# Antibody designs against ribosomal protein bL27

The binder covers a surface of β-strands and neighboring loops on bL27, a large ribosomal subunit protein from Flavobacterium psychrophilum. Aromatic and aliphatic side chains lie there among polar and charged ones.

Target sequence: MAHKKGVGSSKNGRESESKRLGVKIFGGQAAIAGNIIVRQRGSKHNPGENVYMGKDHTLHARVAGLVKFQKKGENKSYVSVVAFEA

Starting antibody Fv: VH: QVQLQQSGPRLVRPSQTLSLTCAISGDSIDTIDASWSWIRQSPSRGLEWLGRTYPFWDGRNDYAVSVKSRITVNPDTSRNQFTLQLNSVTPEDTALYYCARGSFAVSDYKTAFDYWGQGTLVTVSS VL: QSALTQPASVSGSPGQSITISCTGTSSMVRFIQFVSWYQQHPDKAPKVLLYEAKKRASGVSSRFSGSKSGNTASLTISGLQAEDQADYHCSSVDSNNAQVFGGGTKLTVL

Computed backbone of the complex, before any changes:
């Protein structure tokens, strides 16, 4: 049986509709250069190939291509973009 | 090894809801690098992707435009399964329905449906 | 209408090579590199043969090979055998992140 979590007790409502955390482009989906892939508070997801991190830890596609996620080890996740070929 | 086992009724009346279940064994449905899709096949339309869910990403979904007003795909990570609900069916929804895993892992680099269920022929008829 | 077009049928004799094309609309050119190919025998689920246009899935014979050029991906089966008689499907993601299948190709081994 799954753990029961006190979801309602720890959850604050969504605040600003202009900034929502989470993944914006999933694995297997296309991005263009500059697209936001992940909004996050810390470095839960790390930049891999063709991805860069902004000052606010937001991960961006460096080039147009297909988004990939990879779990490395127990607590590490990387986001990469497979560039479209010319 | 990973196996997808389908279940659900094979006859549905027009205007009712078609519901199918896909149970996964040999791996967790809740993986960062996979999506889980429903695909149907008919003689007139061939293979037709209907939609997918991303259970790791809180069950976010993508749906085909042709069915998006009628379809819901729901993951159930506690039972390691996902379901299809297709509302308001007509005889044109008669098809062989498959569930499939869509892989996009970097290390194995598969952008394909690498595991499929056995198929469920659903007939929509009065 | 499908953004990927396949011939309805192809045929060949044992030992020959045959090629099945999967041609996208102009908007699909970038996505041809992600084409996957599936073999489907009667009354069976599809089985992945190739992914990313050219890569063979685990356990798939080297008789199956893939290529791409422009807006077209191709599946080539060399040394054709009776058990290769099946339907073959191509698929890829489109610019709207939907999955698209070609219409399918029936291969007859003569």
């Amino acid at each position: 049986m799954a753990h029961k979590k006190g979801v309602g007790s720890s959850k604050n409502g969504r605040e600003s509709e202009s900034k929502r955390l989470g993944v914006k482009i999933f694995g297997g989906q296309a991005a263009i250069a500059g697209n936001i892939i992940v909004r996050q508070r810390g470095s839960k997801h790390n930049p891999g190939e063709n991805v860069y991190m902004g000052k606010d830890h937001t991960l961006h596609a460096r080039v147009a291509g297909l988004v990939k996620f990879q779990k490395k080890g127990e607590n590490k996740s990387y986001v990469s973009v497979v560039a479209f070929e010319a | 090894q990973v196996q997808l086992q389908q279940s659900g009724p094979r006859l549905v009346r027009p205007s009712q809801t078609l519901s199918l279940t896909c149970a996964i064994s040999g791996d967790s449905i809740d993986t960062i690098d996979a999506s889980w899709s429903w695909i149907r096949q008919s003689p007139s339309r061939g293979l037709e992707w209907l939609g997918r869910t991303y259970p790791f990403w809180d069950g976010r979904n993508d749906y085909a435009v042709s069915v998006k007003s009628r379809i819901t795909v729901n993951p159930d990570t506690s039972r390691n399964q996902f379901t299809l609900q297709l509302n308001s069916v007509t005889p044109e929804d008669t098809a062989l329905y498959y569930c499939a895993r869509g892989s996009f892992a970097v290390s194995d680099y598969k952008t394909a449906f690498d595991y499929w269920g056995q198929g469920t022929l659903v007939t929509v008829s009065s | 209408q499908s953004a990927l077009t396949q011939p309805a049928s192809v045929s060949g004799s044992p030992g020959q090579s045959i090629t099945i094309s999967c041609t996208g609309t102009s908007s699909m050119v970038r996505f041809i590199q992600f084409v996957s190919w599936y073999q489907q025998h009667p009354d069976k689920a599809p089985k992945v043969l190739l992914y990313e246009a050219k890569k063979r899935a685990s356990g798939v014979s080297s008789r199956f090979s893939g290529s791409k050029s422009g807006n077209t991906a191709s599946l080539t089966i060399s040394g054709l055998q009776a058990e290769d008689q099946a339907d073959y499907h191509c698929s890829s993601v489109d610019s709207n992140n939907a999955q698209v299948f070609g219409g399918g190709t029936k291969l007859t081994v003569l």

All structures here are predictions, and every verdict on binding is computed from them rather than measured. Binder residues carry H: (heavy chain) or L: (light chain), target residues have no prefix, and numbering is sequential along each chain. Each design is made from, and compared with, the best design so far. Initially that is the starting Fv, which cannot be placed reliably on the target.

Design 1. H:F104L, in CDR-H3, ranks worse than the start. Leucine keeps the position hydrophobic but gives up the aromatic ring. Neither version has a dependable pose, so contacts cannot explain the difference.

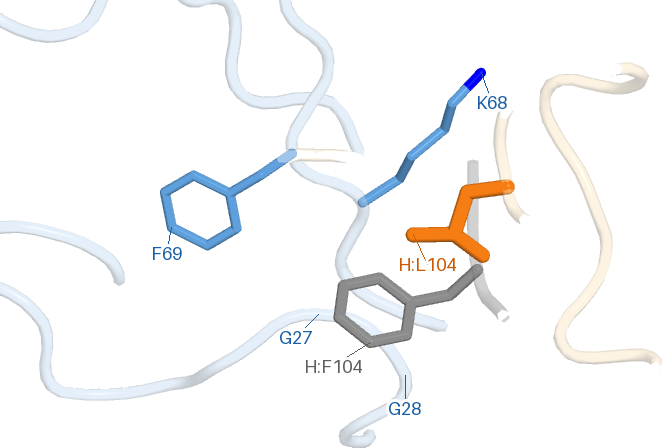
H:F104L, with the old side chain gray, the new one orange, and target residues G27, G28, K68 and F69 blue. Here and below, any dashes link polar atoms that lie close in one sampled model; a bond that most other predictions lack is treated as absent in the text.

Design 2. H:V106D, also in CDR-H3, ranks about the same. The aspartate lies against Q70, but the uncertain starting pose leaves no valine contacts to compare. The mutation is not kept.

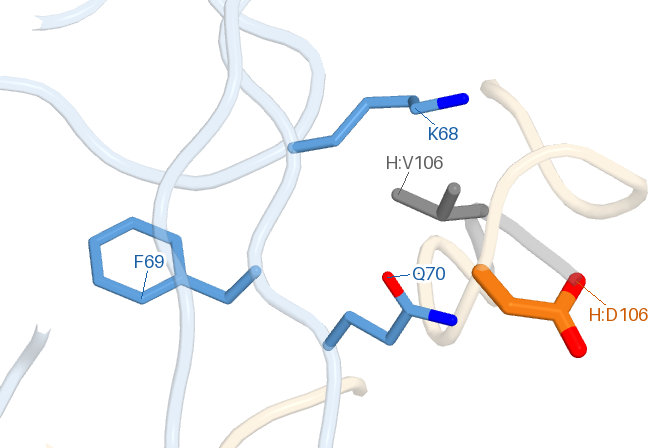
H:V106D with K68, F69 and Q70.

Design 3. H:W57S, in CDR-H2, comes out ahead in the prediction. The Fv now takes a defined pose, with the serine against F26. Possibly the bulky tryptophan obstructs a close approach that serine allows. This becomes the best design so far.

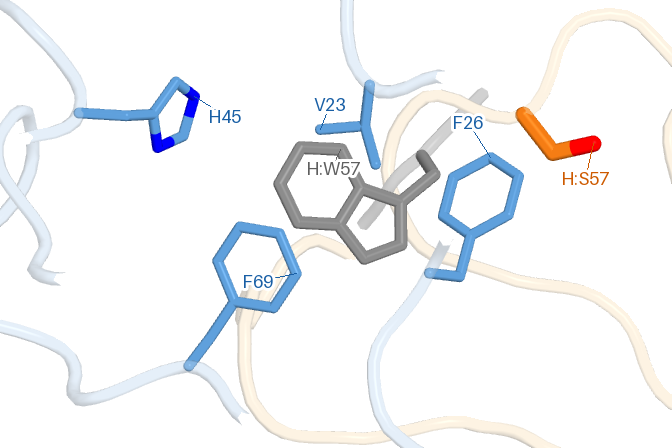
H:W57S with V23, F26, H45 and F69.

Design 4. H:I32S + H:F104N + H:V106Y + L:F31Y is computed to be unfavorable. The pose shifts, and H:32 in CDR-H1 trades packing on H45 and F69 for a hydrogen bond to D56. H:104 and H:106, which both made backbone hydrogen bonds with F69, lose steady contact with the target. L:31 in CDR-L1 keeps F84 and adds A64. No single mutation can be blamed.

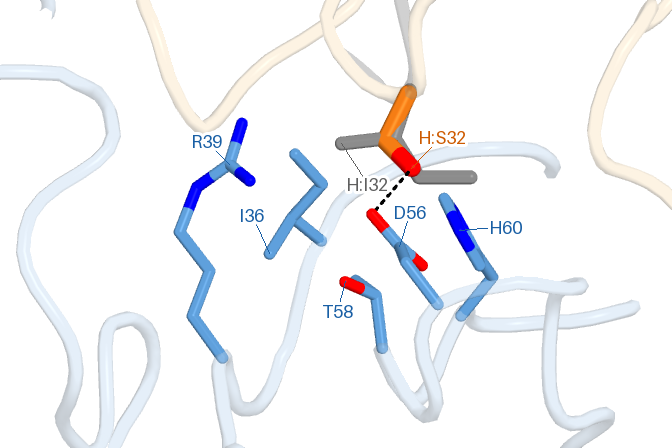
H:I32S with I36, D56 and H60, the old binder laid onto the new pose.

Design 5. H:V106Y alone comes out level in the prediction. Like valine, tyrosine rests on K68 and S80 and bonds to the F69 backbone. It gains V82 and a hydrogen bond to E49 but no longer packs against F69 and Q70, so gains and losses may cancel. Valine stays.

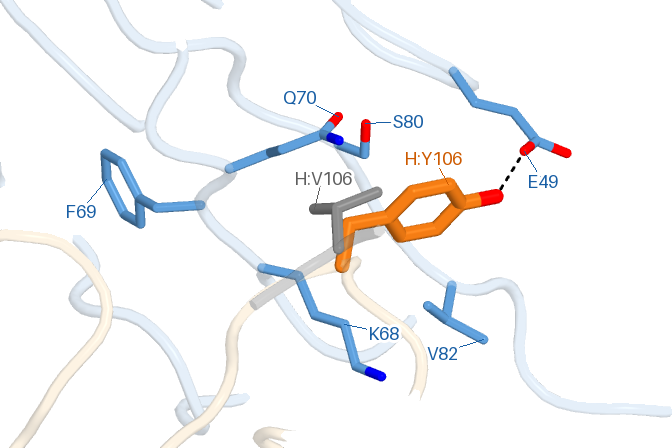
H:V106Y with E49, K68, S80 and V82.

Design 6. H:Y54I + H:D58Q + H:K110Q + L:E52Q ranks far worse, and the pose becomes unreliable. The mutations remove the H:Y54 ring from F26 and Q29, along with the charge that lets L:E52 in CDR-L2 pair with K68. These seem likelier causes than the other two changes, at residues that had little contact.

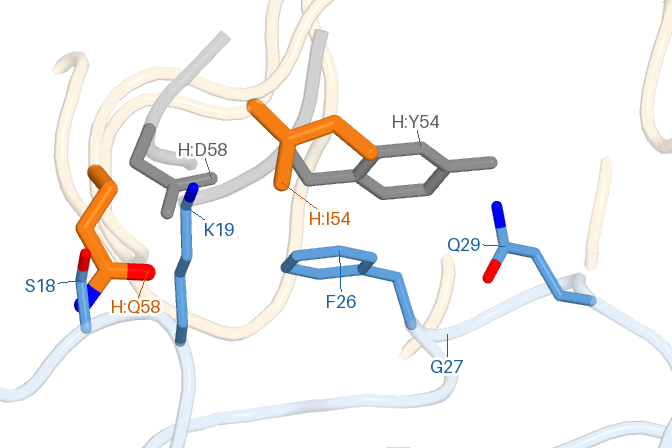
H:Y54I and H:D58Q with K19, F26, G27 and Q29.

Design 7. H:P55L + H:V106F + L:E52Y + L:V93L comes out far behind in the prediction, with no trustworthy placement. All four side chains grow, at positions that faced F26, L66 and the strand around F69. Crowding is plausible, and the salt bridge from L:E52 to K68 is again removed.

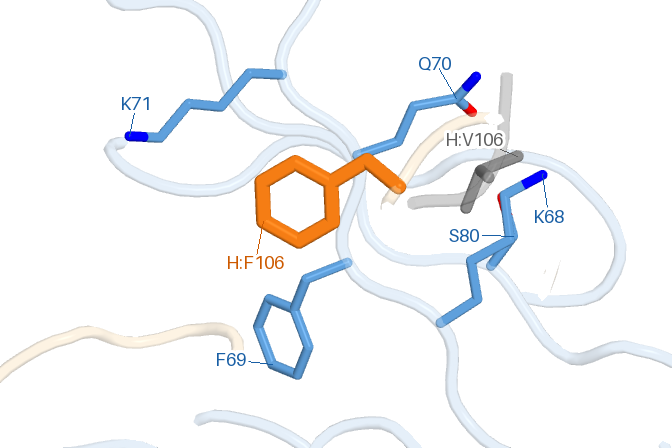
H:V106F with K68, F69, Q70 and S80.

Design 8. With H:T31S + H:I32S, the design ranks worse. These CDR-H1 residues had packed on K71 and on H45 and F69, respectively. In the altered pose, H:S31 has no steady partner and H:S32 only grazes I36, D56 and H60. The serines may offer too little nonpolar surface to hold the loop in place.

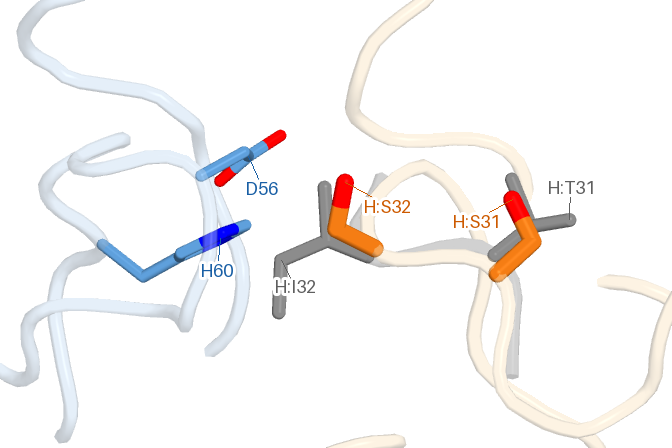
H:T31S and H:I32S with D56 and H60, the old binder laid onto the new pose.

Design 9. H:F104Y + H:V106D + L:Q33R + L:N97Y is computed to be strongly unfavorable, and no clear pose emerges. Two hydrophobic CDR-H3 contacts become more polar. Two light-chain residues that hydrogen-bond to target backbone are also replaced: L:Q33, at A83 and E85, and L:N97, at A30. Their effects cannot be separated.

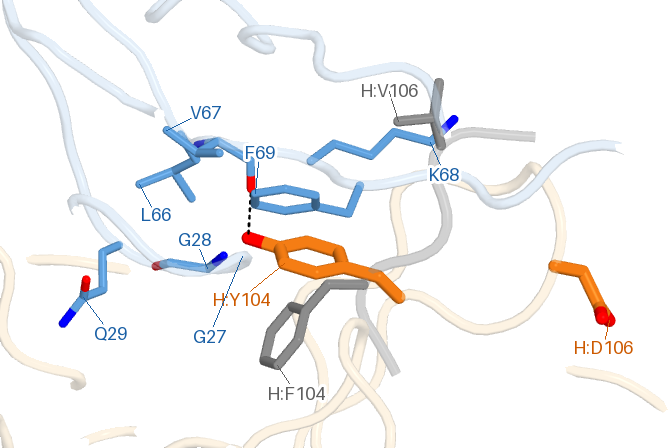
H:F104Y and H:V106D with G27, G28, K68 and F69.

Design 10. H:F104D by itself ranks far worse and leaves the placement uncertain. The phenylalanine had covered G27 and G28 while its backbone bonded to F69. Glycines expose flat backbone and offer no countercharge, so burying a carboxylate there is probably costly.

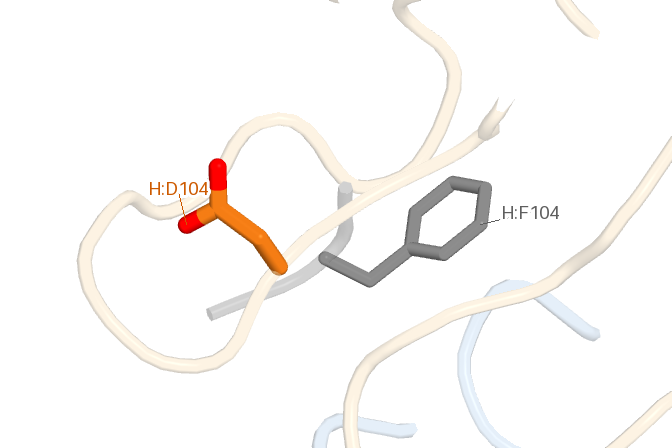
H:F104D, the old binder laid onto the new pose, with no target residue near enough to draw.

Design 11. H:Y54M + H:F104N comes out far behind in the prediction, without a reliable pose. Both aromatic rings over the stretch from F26 to Q29 are removed together. A flexible methionine and a polar asparagine may be poor substitutes for that packing.

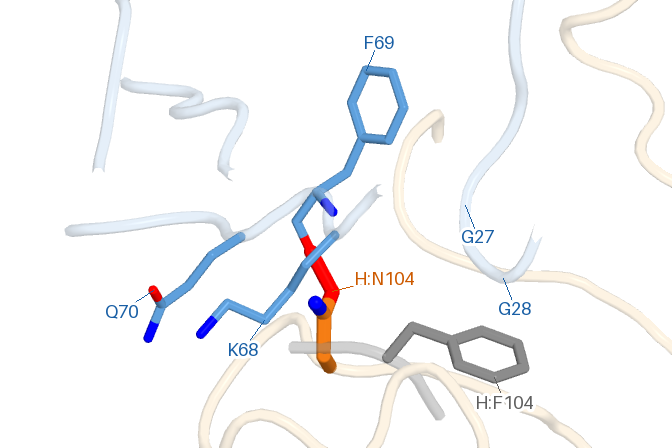
H:F104N with G27, G28, K68 and F69.

Design 12. H:F104V probably ranks worse. Valine keeps G27 and the backbone bond with F69 but misses G28, and H:D33 loses its contact with F69. A smaller hydrophobic residue appears to preserve much of the local fit, which aspartate does not.

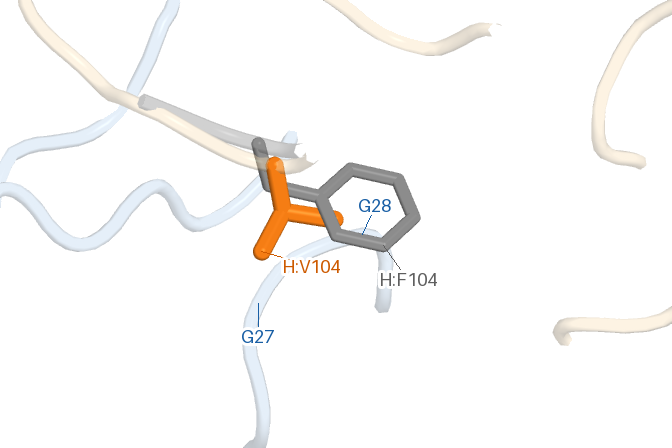
H:F104V with G27 and G28.

Design 13. H:F104N + L:I32A is computed to be unfavorable. Asparagine hydrogen-bonds to the F69 backbone but leaves both glycines, and elsewhere H:D62 loses Q29 and L:F31 loses F84. L:32 has no steady contact before or after, making H:104 the likelier cause, though an indirect effect on CDR-L1 is possible.

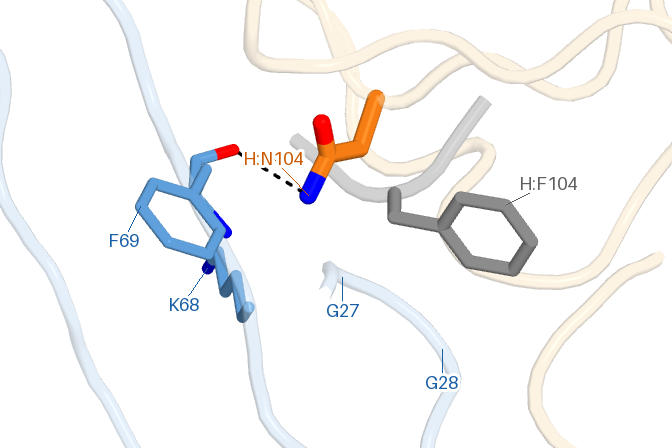
H:F104N beside G27, G28, K68 and F69.

Design 14. H:T31S + H:I32S + H:V106D + L:F31Y ranks about the same, in a different pose. H:D106 leaves the F69 strand for salt bridges with K24 and R39 and a hydrogen bond to the R20 backbone. H:S32 bonds to D56, H:S31 brushes K19, and L:Y31 touches A64 and F84. The new charge pairs may offset the cost of the serines seen in design 8. Nothing is carried forward.

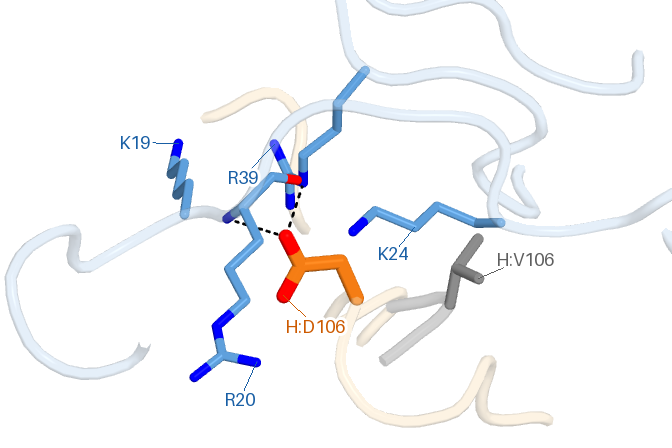
H:V106D with K19, R20, K24 and R39, the old binder laid onto the new pose.

Design 15. The pair H:I32Y + H:Y54T ranks far worse, and the Fv has no convincing position. Tyrosine may be too large where isoleucine met H45 and F69, while threonine may be too short to reach F26 and Q29.

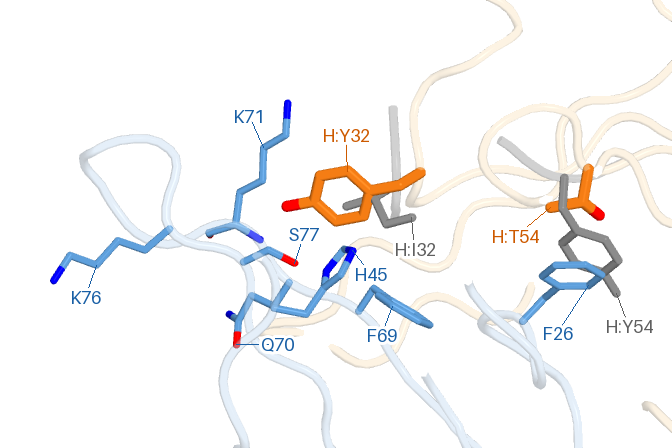
H:I32Y and H:Y54T with F26, H45, F69 and K71.

Design 16. H:P55F + L:Q33R + L:F34Y + L:N97V is computed to be highly unfavorable, with an uncertain pose. It adds bulk near F26 and puts a hydroxyl on the L:34 ring, which sat against nonpolar L66, V82 and F84. As in design 9, both L:Q33 and L:N97 are lost. Any of these changes could contribute.

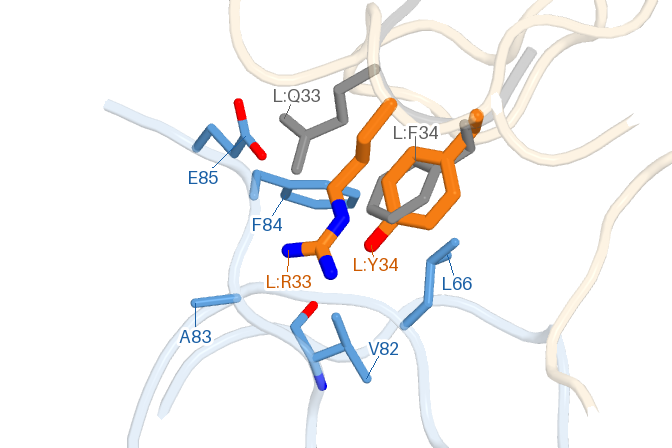
L:Q33R and L:F34Y with L66, V82, F84 and E85.

Design 17. H:V106Y + H:T111D ranks better. In CDR-H3, threonine had only skimmed L66 and K68, whereas aspartate forms a salt bridge with K68. Tyrosine repeats its contacts from design 5, and L:Q33 gains F84. Since H:V106Y alone is neutral, the new charge pair is the likely source of the gain. Both mutations enter the best design so far.

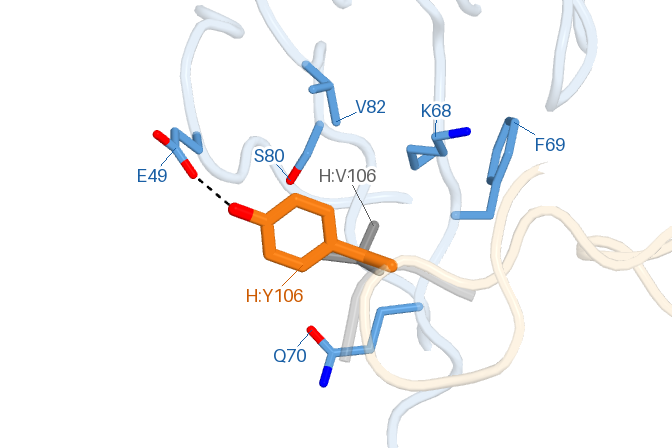
H:V106Y with E49, K68, F69, S80 and V82.

Design 18. H:K110A, in CDR-H3, is computed to be neutral. Alanine packs against K68, which the lysine hardly reached, while L:Q33 loses F84. Removing a positive charge near K68 apparently does little alone, and the mutation is not kept.

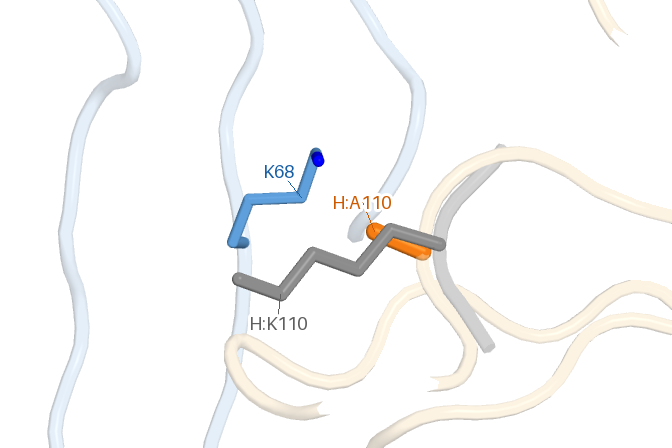
H:K110A with K68.

Design 19. H:G102L + H:S103N + H:F104V + H:K110A comes out far ahead in the prediction, and all four mutations are kept. H:V104 covers both G27 and G28 and retains the backbone bond with F69. H:A110 just brushes K68, and H:102 and H:103 have no steady target contact before or after. Elsewhere H:T31 gains a hydrogen bond to K71, while F69 loses its packing with H:D33 and its backbone bond with H:Y106. These contacts do not explain so large a gain. Neither H:F104V nor H:K110A helps when tried alone, so the combination may act through the shape of CDR-H3.

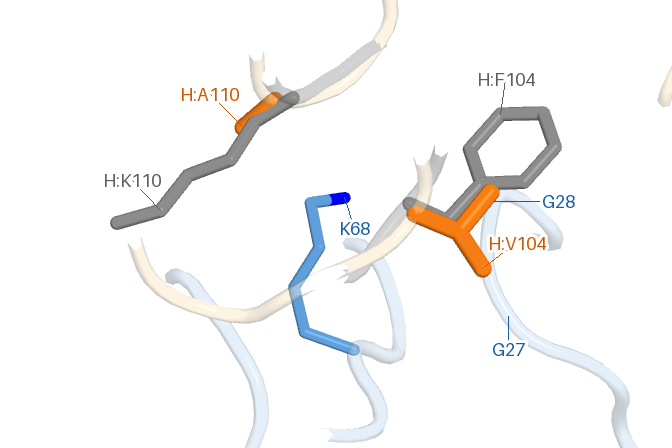
H:F104V and H:K110A with G27, G28 and K68.

Design 19 is the best overall, ranking far better than the start and having a confidently predicted interface. It carries H:W57S + H:G102L + H:S103N + H:F104V + H:V106Y + H:K110A + H:T111D.

Final sequence: VH: QVQLQQSGPRLVRPSQTLSLTCAISGDSIDTIDASWSWIRQSPSRGLEWLGRTYPFSDGRNDYAVSVKSRITVNPDTSRNQFTLQLNSVTPEDTALYYCARLNVAYSDYADAFDYWGQGTLVTVSS VL: QSALTQPASVSGSPGQSITISCTGTSSMVRFIQFVSWYQQHPDKAPKVLLYEAKKRASGVSSRFSGSKSGNTASLTISGLQAEDQADYHCSSVDSNNAQVFGGGTKLTVL

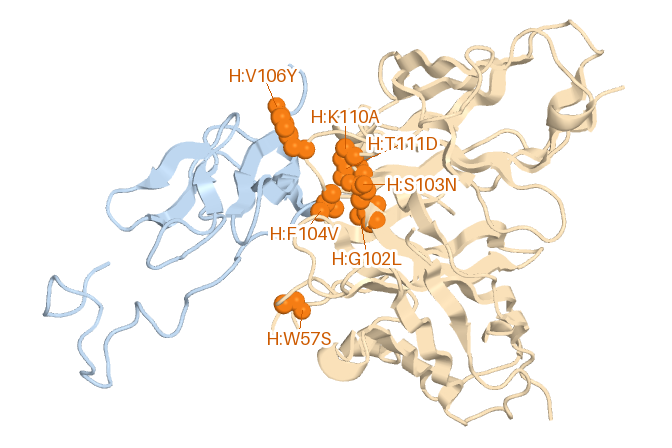
The whole final complex, with the target pale blue, the binder pale orange, and side chains that differ from the start as orange spheres.

For this target, the predictions favor a hydrophobic residue at H:104 that covers G27 and G28 and pairs its backbone with F69. Phenylalanine serves in the original loop and valine in the mutated one. They also favor a small residue at H:57 and an acid at H:111 facing K68. H:106 accepts valine or tyrosine against K68 and S80.

The rest of the modelled interface depends on aliphatic H:I32 at H45 and F69, aromatic H:Y54 at F26 and Q29, and hydrophobic L:F31, L:F34 and L:V93 over the patch formed by L66, V82 and F84. Polar L:Q33 and L:N97 bond to target backbone. The predictions favor keeping these, and acidic L:E52, although all were changed only in combinations. They disfavor aspartate and probably asparagine at H:104, paired serines at H:31 and H:32 without compensating changes, and enlarging several contact residues at once.